# Mutations in a minibinder against a DUF2147 domain-containing protein

The site on this betaproteobacterial DUF2147 domain-containing protein poses a mixed chemical problem. A loop with exposed nonpolar side chains lies beside strands rich in arginine, so a binder has to accommodate both greasy and positively charged surface.

Target sequence: MKKLLAAAAALMVSGVAFAQNATPVGLWKSIDEKSKVEKSLVRITETGGVISGKIEKLLDPAVKPDAVCDECSGELKGKPVVGLTIISGAKKNPDESAQWDGGTVLDPANGKTYKLRLRPSADNKKLEVRGYVGTPMIGRSQTWVRVE

Starting binder sequence: SRRRVLEELLRSFEFEPGMESRSLARLAERKMAEAERDMKEHEGDGELVAELRKRYDELKRTREMLKAAAAEEEAQ

In silico complex, binder last:
């Protein structure tokens, strides 16, 4: 009686724990952790198992909507920040729970590219976006909030 | 508890002045000291110590790469 209800509850929790829909794919809002200023909308897509992400919109009122990537290198120098691909080459890591990596993230503020780790939350509402150098221990993270 | 110790090592400092190579090399040095302290504090947990040593070695390699990059940046 009580044991049967507990077993059923555990099975439902186990099904929820496997939230097979936890994914970096979607439309995400980045927010500055200190100022709480909403910075941008980034659309993350997957093609052939490969994750990419583009800045779809700039939200920070202190930034011009036609801002360009002055600090970028090569063909990207001077390109509009809106439409810029900032996430490239990330793939699901089969050895880690809910982790995508192996790719890069471009920071348009300084034009530098970092190794990338993406971790969606179990409820699929938040995304940890970590840019790092060498080892994941040396880097900076942001938490993005799902819009779509 | 091993996850908590390792996750603390991964946490960025609340102030991160930027991603300049010299600054990141100093961050790596601080995390190396933290890993050494944690290895000593948890010396009875051989699996945790082994993992911390692996992390320490990754940090050391990253620090050396960053110091080389910083020297190049500063020479320009």
């Amino acid at each position: 009686m009580k044991k049967l209800l507990a077993a059923a509850a555990a099975l439902m929790v186990s099904g929820v724990a496997f939230a097979q829909n936890a994914t970096p794919v979607g439309l995400w809002k980045s927010i500055d952790e200190k100022s709480k200023v909403e910075k941008s909308l980034v659309r993350i897509t997957e093609t052939g198992g490969v994750i990419s992400g583009k800045i779809e919109k700039l939200l920070d009122p202190a930034v011009k909507p036609d801002a360009v990537c002055d600090e970028c290198s090569g063909e990207l120098k001077g390109k509009p920040v809106v439409g810029l691909t900032i996430i490239s080459g990330a793939k699901k890591n089969p050895d880690e729970s809910a982790q995508w990596d192996g790719g890069t993230v471009l920071d348009p503020a300084n034009g530098k590219t970092y190794k990338l780790r993406l971790r969606p939350s179990a409820d699929n509402k938040k995304l940890e976006v970590r840019g790092y150098v060498g080892t994941p221990m040396i880097g900076r993270s942001q938490t993005w909030v799902r819009v779509e | 508890s091993r996850r908590r110790v390792l996750e603390e090592l991964l946490r960025s400092f609340e102030f991160e002045p930027g991603m300049e190579s010299r600054s990141l090399a100093r961050l790596a040095e601080r995390k190396m000291a933290e890993a050494e302290r944690d290895m000593k504090e948890h010396e009875g947990d051989g699996e945790l110590v082994a993992e911390l040593r692996k992390r320490y070695d990754e940090l050391k390699r990253t620090r050396e790469m960053l110091k080389a990059a910083a020297a190049e940046e500063e020479a320009q």

All structures and binding effects described here came from computational prediction, not from laboratory measurement.

The starting design, a 76-residue minibinder, gathered side chains from three helices around the target loop running from Val133 to Ile138. Binder Ser12 also hydrogen-bonded to target Arg130. A script chose the mutations, and each design was built on and compared with the current lead, initially the starting sequence. All mutated positions belong to the binder.

## 1. Phe15→Met

Phe15, in the loop after the first helix, had no stable contact with the target. The predicted affinity went down with Phe15→Met, and the starting design remained the lead. The variant could not be placed on the target with confidence, and the contacts offered no explanation.

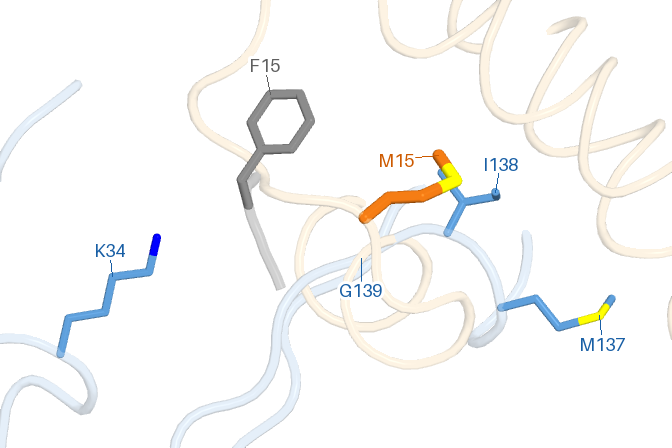
Phe15→Met is overlaid on the earlier pose near target Lys34, Met137, Ile138 and Gly139, with the old side chain gray, the new one orange and target residues blue. Here and below, any dashes link polar atoms that lie close in one sampled model; the discussion ignores those that don't recur across predictions.

## 2. Ala28→Tyr

Ala28, in the second helix, rested against target Ile138. As far as predicted binding went, Ala28→Tyr was strongly detrimental. No reliable pose emerged. A methyl group in direct contact with the target probably left too little room for a phenol ring.

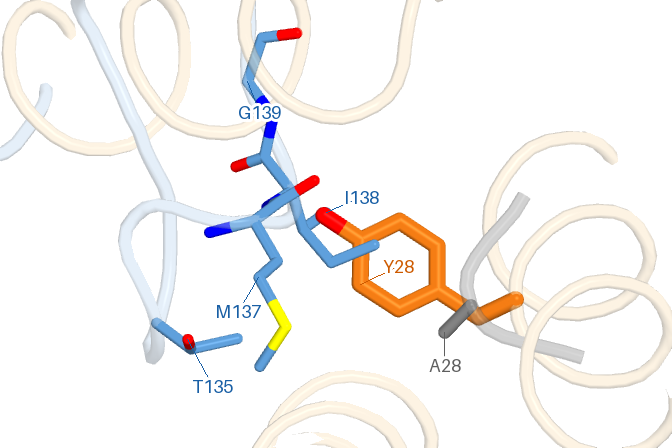
Ala28→Tyr is overlaid on the earlier pose near target Thr135, Met137, Ile138 and Gly139.

## 3. Leu10→Ile

Leu10, in the first helix, lay against target Met137. With Leu10→Ile, the binder was predicted to bind much more avidly, and this design became the current lead.

Ile10 leaned on target Arg130 and hydrogen-bonded to it through its own main chain. In the adjoining binder loop, Glu14 gained a salt bridge to Arg130, and Phe15 formed a backbone-to-backbone hydrogen bond with target Gly139. Binder Met65 lost contact with target Val133, and binder Lys31 came near the like charge of Arg130. Isoleucine is an isomer of leucine that branches closer to the backbone, and this change of shape may have settled the helix and loop where they could make polar contacts.

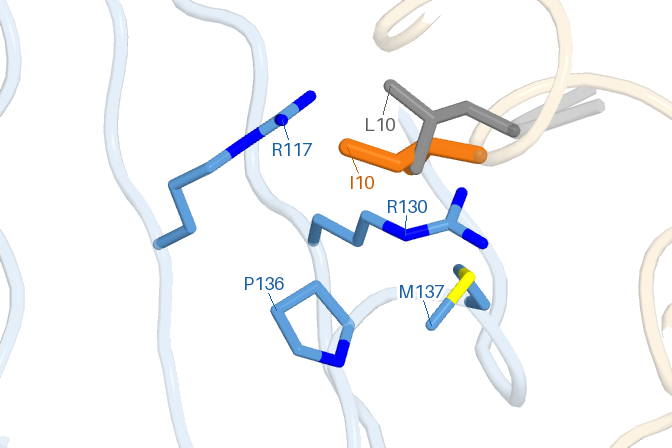
Leu10→Ile is shown with target Arg117, Arg130, Pro136 and Met137.

## 4. Glu14→Ile

In the current lead, loop residue Glu14 paired with target Arg130, lay against Arg140 and hydrogen-bonded to the backbone of Ser141. Glu14→Ile lowered the predicted affinity and was not retained.

The binder shifted, bringing Ile14 against target Ile86, Asp107 and Trp144, with a main-chain hydrogen bond to Gln142. Binder Phe13 found target Val63, Pro108 and Ala109, but Leu9 left target Met137 and Ile10 left Arg130. The new packing apparently did not compensate for the lost salt bridge and its neighboring contacts.

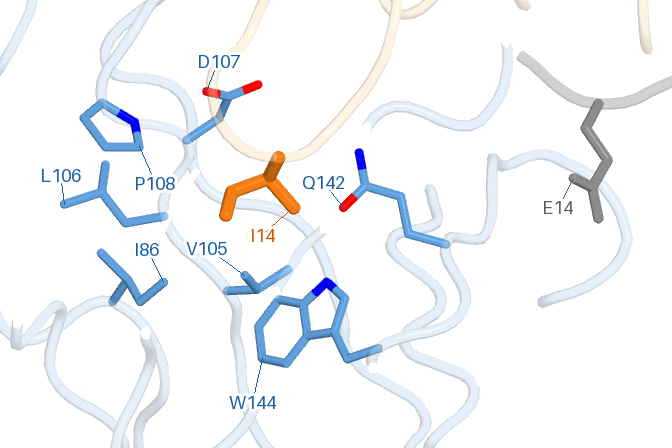
Glu14→Ile is shown near target Ile86, Asp107, Gln142 and Trp144, with the old binder overlaid on the new pose.

## 5. Glu58→Phe

Glu58, in the third helix, hydrogen-bonded to target Thr135 and lay alongside Met137. For predicted binding, Glu58→Phe was highly unfavorable, and the model found no dependable pose. A phenyl ring could not replace the hydrogen bond and may also have crowded the target loop.

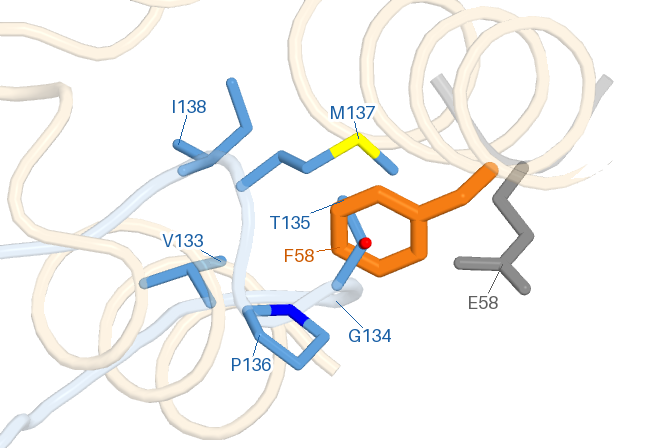
Glu58→Phe is overlaid on the earlier pose beside target residues Val133 through Ile138.

## 6. Leu59→Arg

Leu59, also in the third helix, touched both Met137 and Ile138 of the target. With Leu59→Arg, the binder was expected to bind far less avidly. Its placement was uncertain. A long, charged side chain was probably a poor substitute for leucine's compact fit against these nonpolar residues.

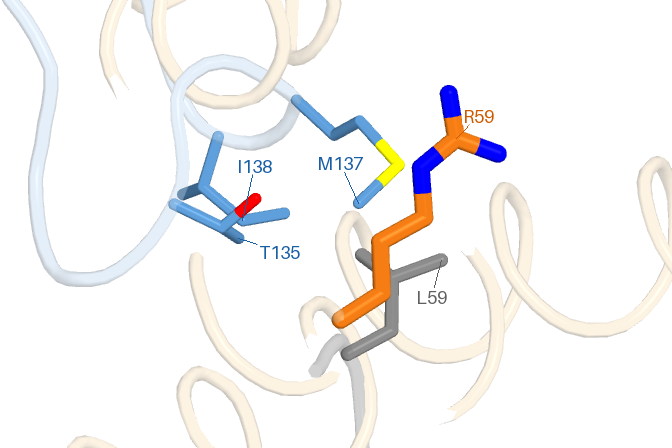
Leu59→Arg is overlaid on the earlier pose near target Thr135, Met137 and Ile138.

## 7. Glu58→Asn

This design changed the glutamate that hydrogen-bonded to target Thr135 and flanked Met137 to a smaller polar residue. The predicted affinity dropped sharply with Glu58→Asn, and no trustworthy pose was obtained. Asparagine can form hydrogen bonds but is shorter and uncharged. Together with the phenylalanine result, this suggested a need for glutamate's reach, its carboxylate or both.

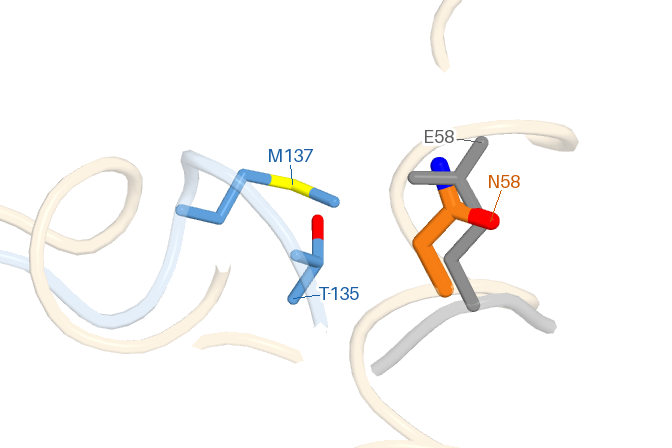
Glu58→Asn is overlaid on the earlier pose near target Thr135 and Met137.

## 8. Leu59→Lys

Lysine replaced the leucine that contacted target Met137 and Ile138. In terms of modelled binding, Leu59→Lys was severely detrimental, and the binder had no well-defined position on the target. As with arginine, the likely costs were the loss of leucine's shape and the introduction of a charge on a nonpolar patch.

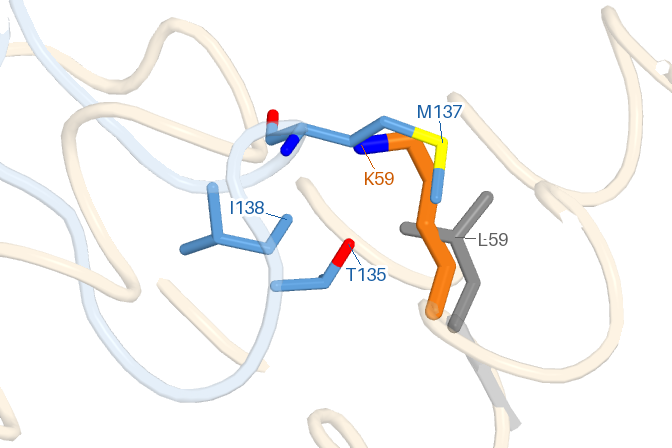
Leu59→Lys is overlaid on the earlier pose near target Thr135, Met137 and Ile138.

## 9. Glu14→Gln

This mutation kept the length of Glu14, the partner of target Arg130, Arg140 and Ser141, while removing its charge. With Glu14→Gln, the binder was predicted to hold the target much more weakly.

The pose shifted, and Gln14 only grazed target Arg140 and Gln142. Binder Thr62 gained contact with target Ile138, but Ile10 lost its hydrogen bond to Arg130, and Phe15 separated from Ile138 and Gly139. Because the two side chains are so alike in shape, the negative charge appeared to help hold this loop in place.

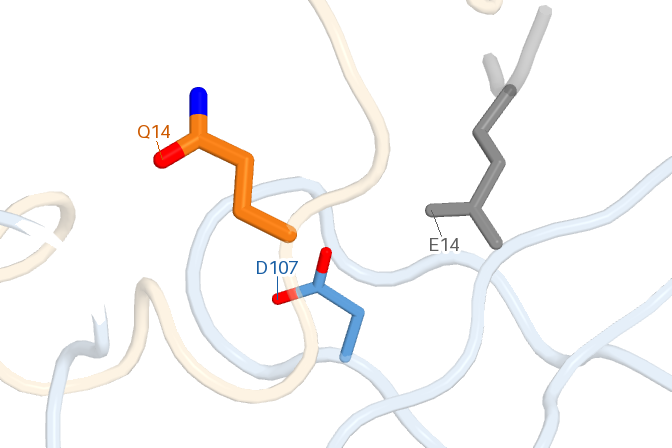
Glu14→Gln is shown near target Asp107, with the old binder overlaid on the new pose.

## 10. Lys31→Arg

Lys31, in the second helix, lay against target Met137 and hydrogen-bonded to its backbone, close to the positive charge of Arg130. The computed affinity fell steeply with Lys31→Arg.

Arg31 merely brushed target Ile138. Binder Leu24 lost contact with that residue, and Ile10 came away from Arg130. The charge was conserved, so the broader guanidinium group probably did not fit where the lysine amine had.

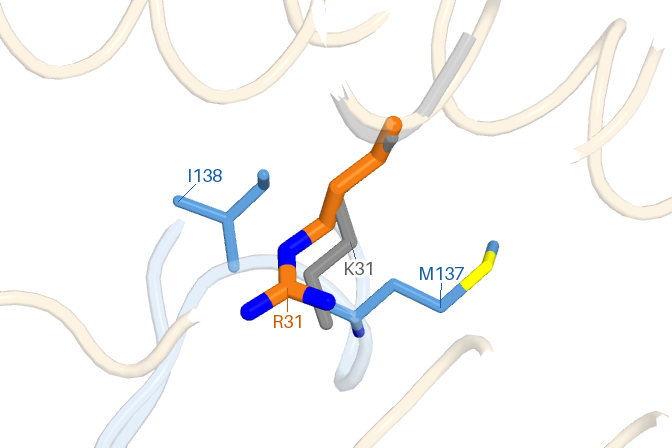
Lys31→Arg is shown with target Met137 and Ile138.

## 11. Leu66→Met

Leu66, in the third helix, made only glancing contact with target Val133. Where predicted binding was concerned, Leu66→Met was very harmful.

Met66 did pack against Val133, but binder Ile10 lost target Arg130 and Leu24 lost target Ile138. The closer contact at this edge may have drawn the binder away from more valuable ones, although the link was not clear.

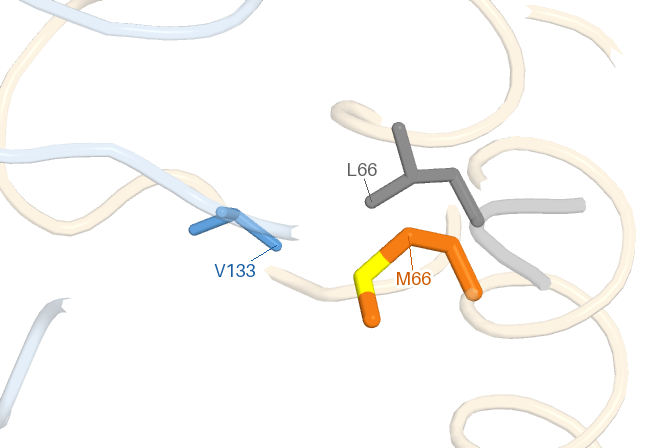
Leu66→Met is shown with target Val133.

## 12. Leu59→Phe

A larger nonpolar residue replaced the leucine lying against target Met137 and Ile138. With Leu59→Phe, the binder was expected to bind much less tightly.

Phe59 kept both contacts and added Thr135, but the interface rearranged. Binder Ile10 moved from Arg130 to Met137, Leu9 lost Met137, and Phe13 formed main-chain hydrogen bonds with Met137 and Gly139 of the target. Taken with the arginine and lysine results, this suggested that position 59 needed leucine's size and shape as well as its hydrophobicity.

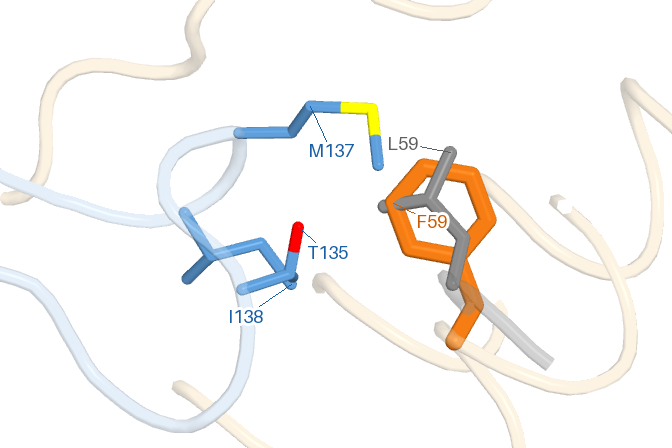
Leu59→Phe is shown with target Thr135, Met137 and Ile138.

## 13. Phe15→Met

The mutation from design 1 was repeated, this time in the presence of Ile10. Phe15 now contacted target Tyr114, Ile138, Gly139 and Arg140, and its backbone hydrogen-bonded to that of Gly139. The predicted affinity rose with Phe15→Met, and the design carrying Leu10→Ile/Phe15→Met became the current lead.

Met15 gave up Ile138, kept the other contacts and added a main-chain hydrogen bond to Arg140. Its flexible side chain may have let the loop sit more closely against the target strand. The opposite result in design 1 suggested that methionine helped only after Ile10 had brought this loop into the interface.

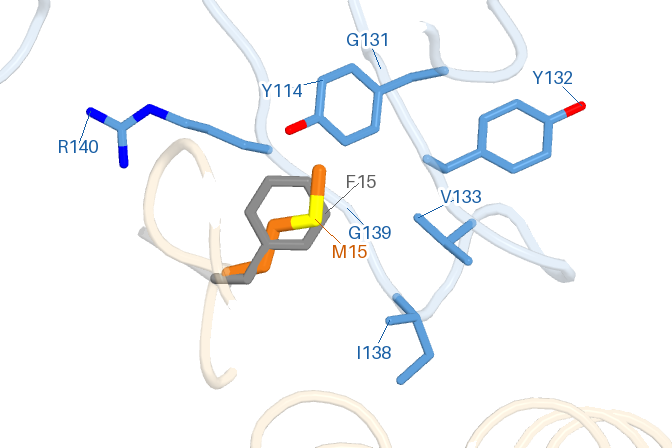
Phe15→Met is shown with target residues including Tyr114, Ile138, Gly139 and Arg140.

## 14. Arg11→Tyr

Arg11, in the first helix, had no persistent contact with the target. As far as predicted binding went, Arg11→Tyr was markedly detrimental.

Tyr11 made no stable contact either, yet the pose shifted. Binder Glu7 lost a salt bridge to target Arg119, Ile10 lost its hydrogen bond to Arg130, and Glu14 no longer lay against Arg140. Binder Met19 gained contacts with target Tyr114 and Arg140, and Thr62 hydrogen-bonded to the backbone of Thr135. The effect was presumably indirect, and the contacts did not reveal its cause.

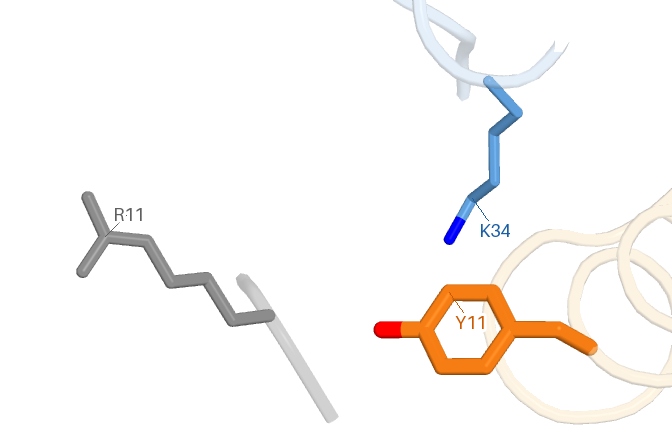
Arg11→Tyr is shown near target Lys34, with the old binder overlaid on the new pose.

## 15. Glu14→Asp

This mutation shortened Glu14 by one methylene group while keeping the charge that paired with target Arg130. With Glu14→Asp, the binder was predicted to bind far less avidly.

It adopted a different pose, in which Asp14 had no lasting contact with the target. Considered alongside isoleucine and glutamine, aspartate suggested that this position needed both a negative charge and the length to deliver it.

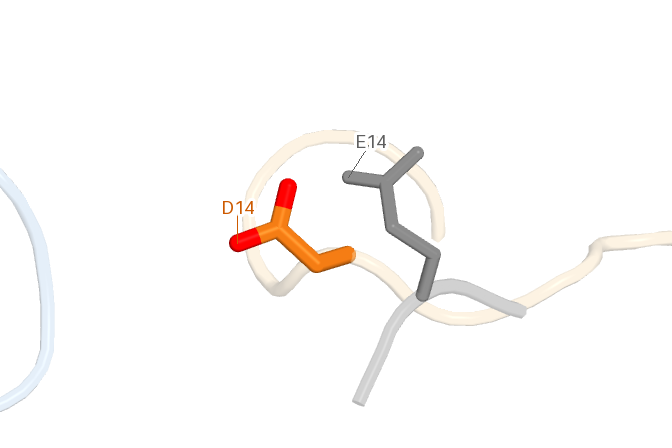
Glu14→Asp is shown with the old binder overlaid on the new pose and no target residue close enough to draw.

## 16. Arg55→Leu

Arg55, in the third helix, lay against target Met137. The modelled affinity declined with Arg55→Leu.

Leu55 still touched Met137, and binder Lys31 was no longer near the like charge of target Arg130. Neither observation accounted for the decline.

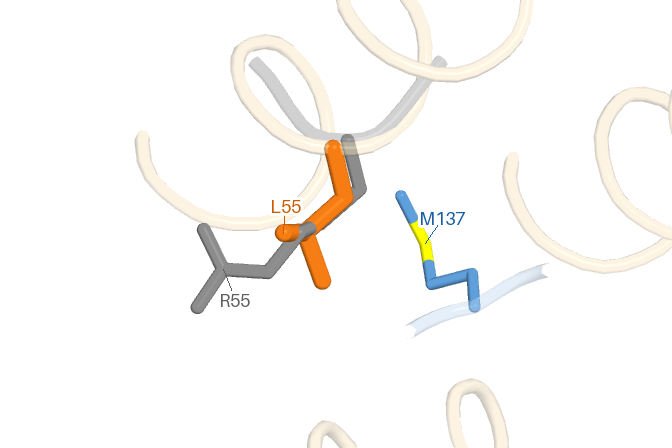
Arg55→Leu is shown with target Met137.

## 17. Ile10→Lys

Ile10 rested on target Arg130 and hydrogen-bonded to it through the main chain. For predicted binding, Ile10→Lys was strongly unfavorable.

Lys10 made no stable contact with the target. Binder Leu66 gained packing against target Val133, but Glu7, Leu9 and Glu14 lost contacts with Arg119, Met137 and Arg140, respectively. Lysine lacked the branching that distinguished isoleucine from the original leucine, and Arg130 probably repelled its charge.

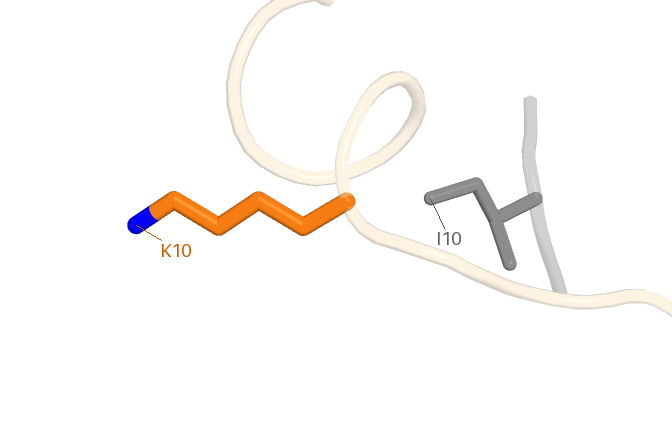
Ile10→Lys is shown with the old binder overlaid on the new pose and no target residue close enough to draw.

## Best design and the requirements of the site

The best design overall was design 13, carrying Leu10→Ile/Phe15→Met. It was predicted to bind far better than the starting design, and its interface was modelled with confidence.

Final binder sequence: SRRRVLEELIRSFEMEPGMESRSLARLAERKMAEAERDMKEHEGDGELVAELRKRYDELKRTREMLKAAAAEEEAQ

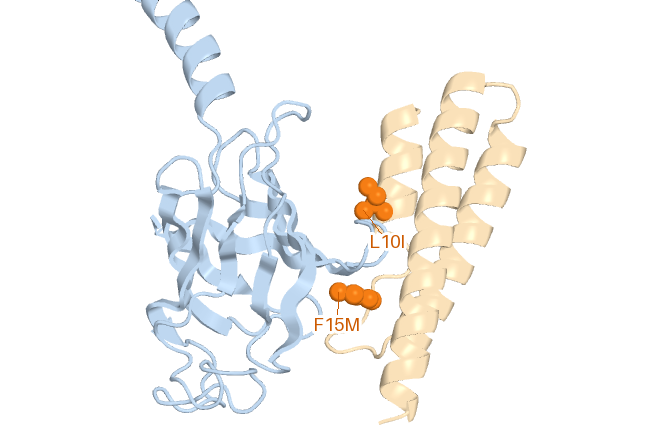
The final complex is shown with the target pale blue, the binder pale orange and the mutated side chains, Ile10 and Met15, as orange spheres.

At the target loop, the predictions favored a close fit around Met137 and Ile138. Binder Leu9, Leu24, Leu27, Ala28 and Leu59 supplied nonpolar packing, with a small residue preferred at position 28 and leucine at 59. Lys31 and Glu58 combined packing with hydrogen bonds to the Met137 backbone and Thr135, respectively. Arg55 and Thr62 completed this patch.

Along the basic surface, the predictions favored a β-branched nonpolar residue at binder position 10 and a full-length glutamate at 14, both engaging target Arg130. With Ile10 present, methionine was preferred at 15, where the backbone bonded to target Gly139 and Arg140. Binder Glu7 paired with target Arg119, and Glu16 with Lys34 and Arg140, although neither glutamate was tested by mutation.

The predictions disfavored aromatic bulk at binder positions 28, 58 and 59, positive charge at 10 and 59, and shortened or neutral replacements for Glu14 and Glu58. They also argued against assuming that conservative changes such as Lys31→Arg and Leu66→Met, or changes at a noncontacting position such as Arg11, were harmless. New local contacts were generally a poor trade when they came with the loss of the binder's hold on target Arg130.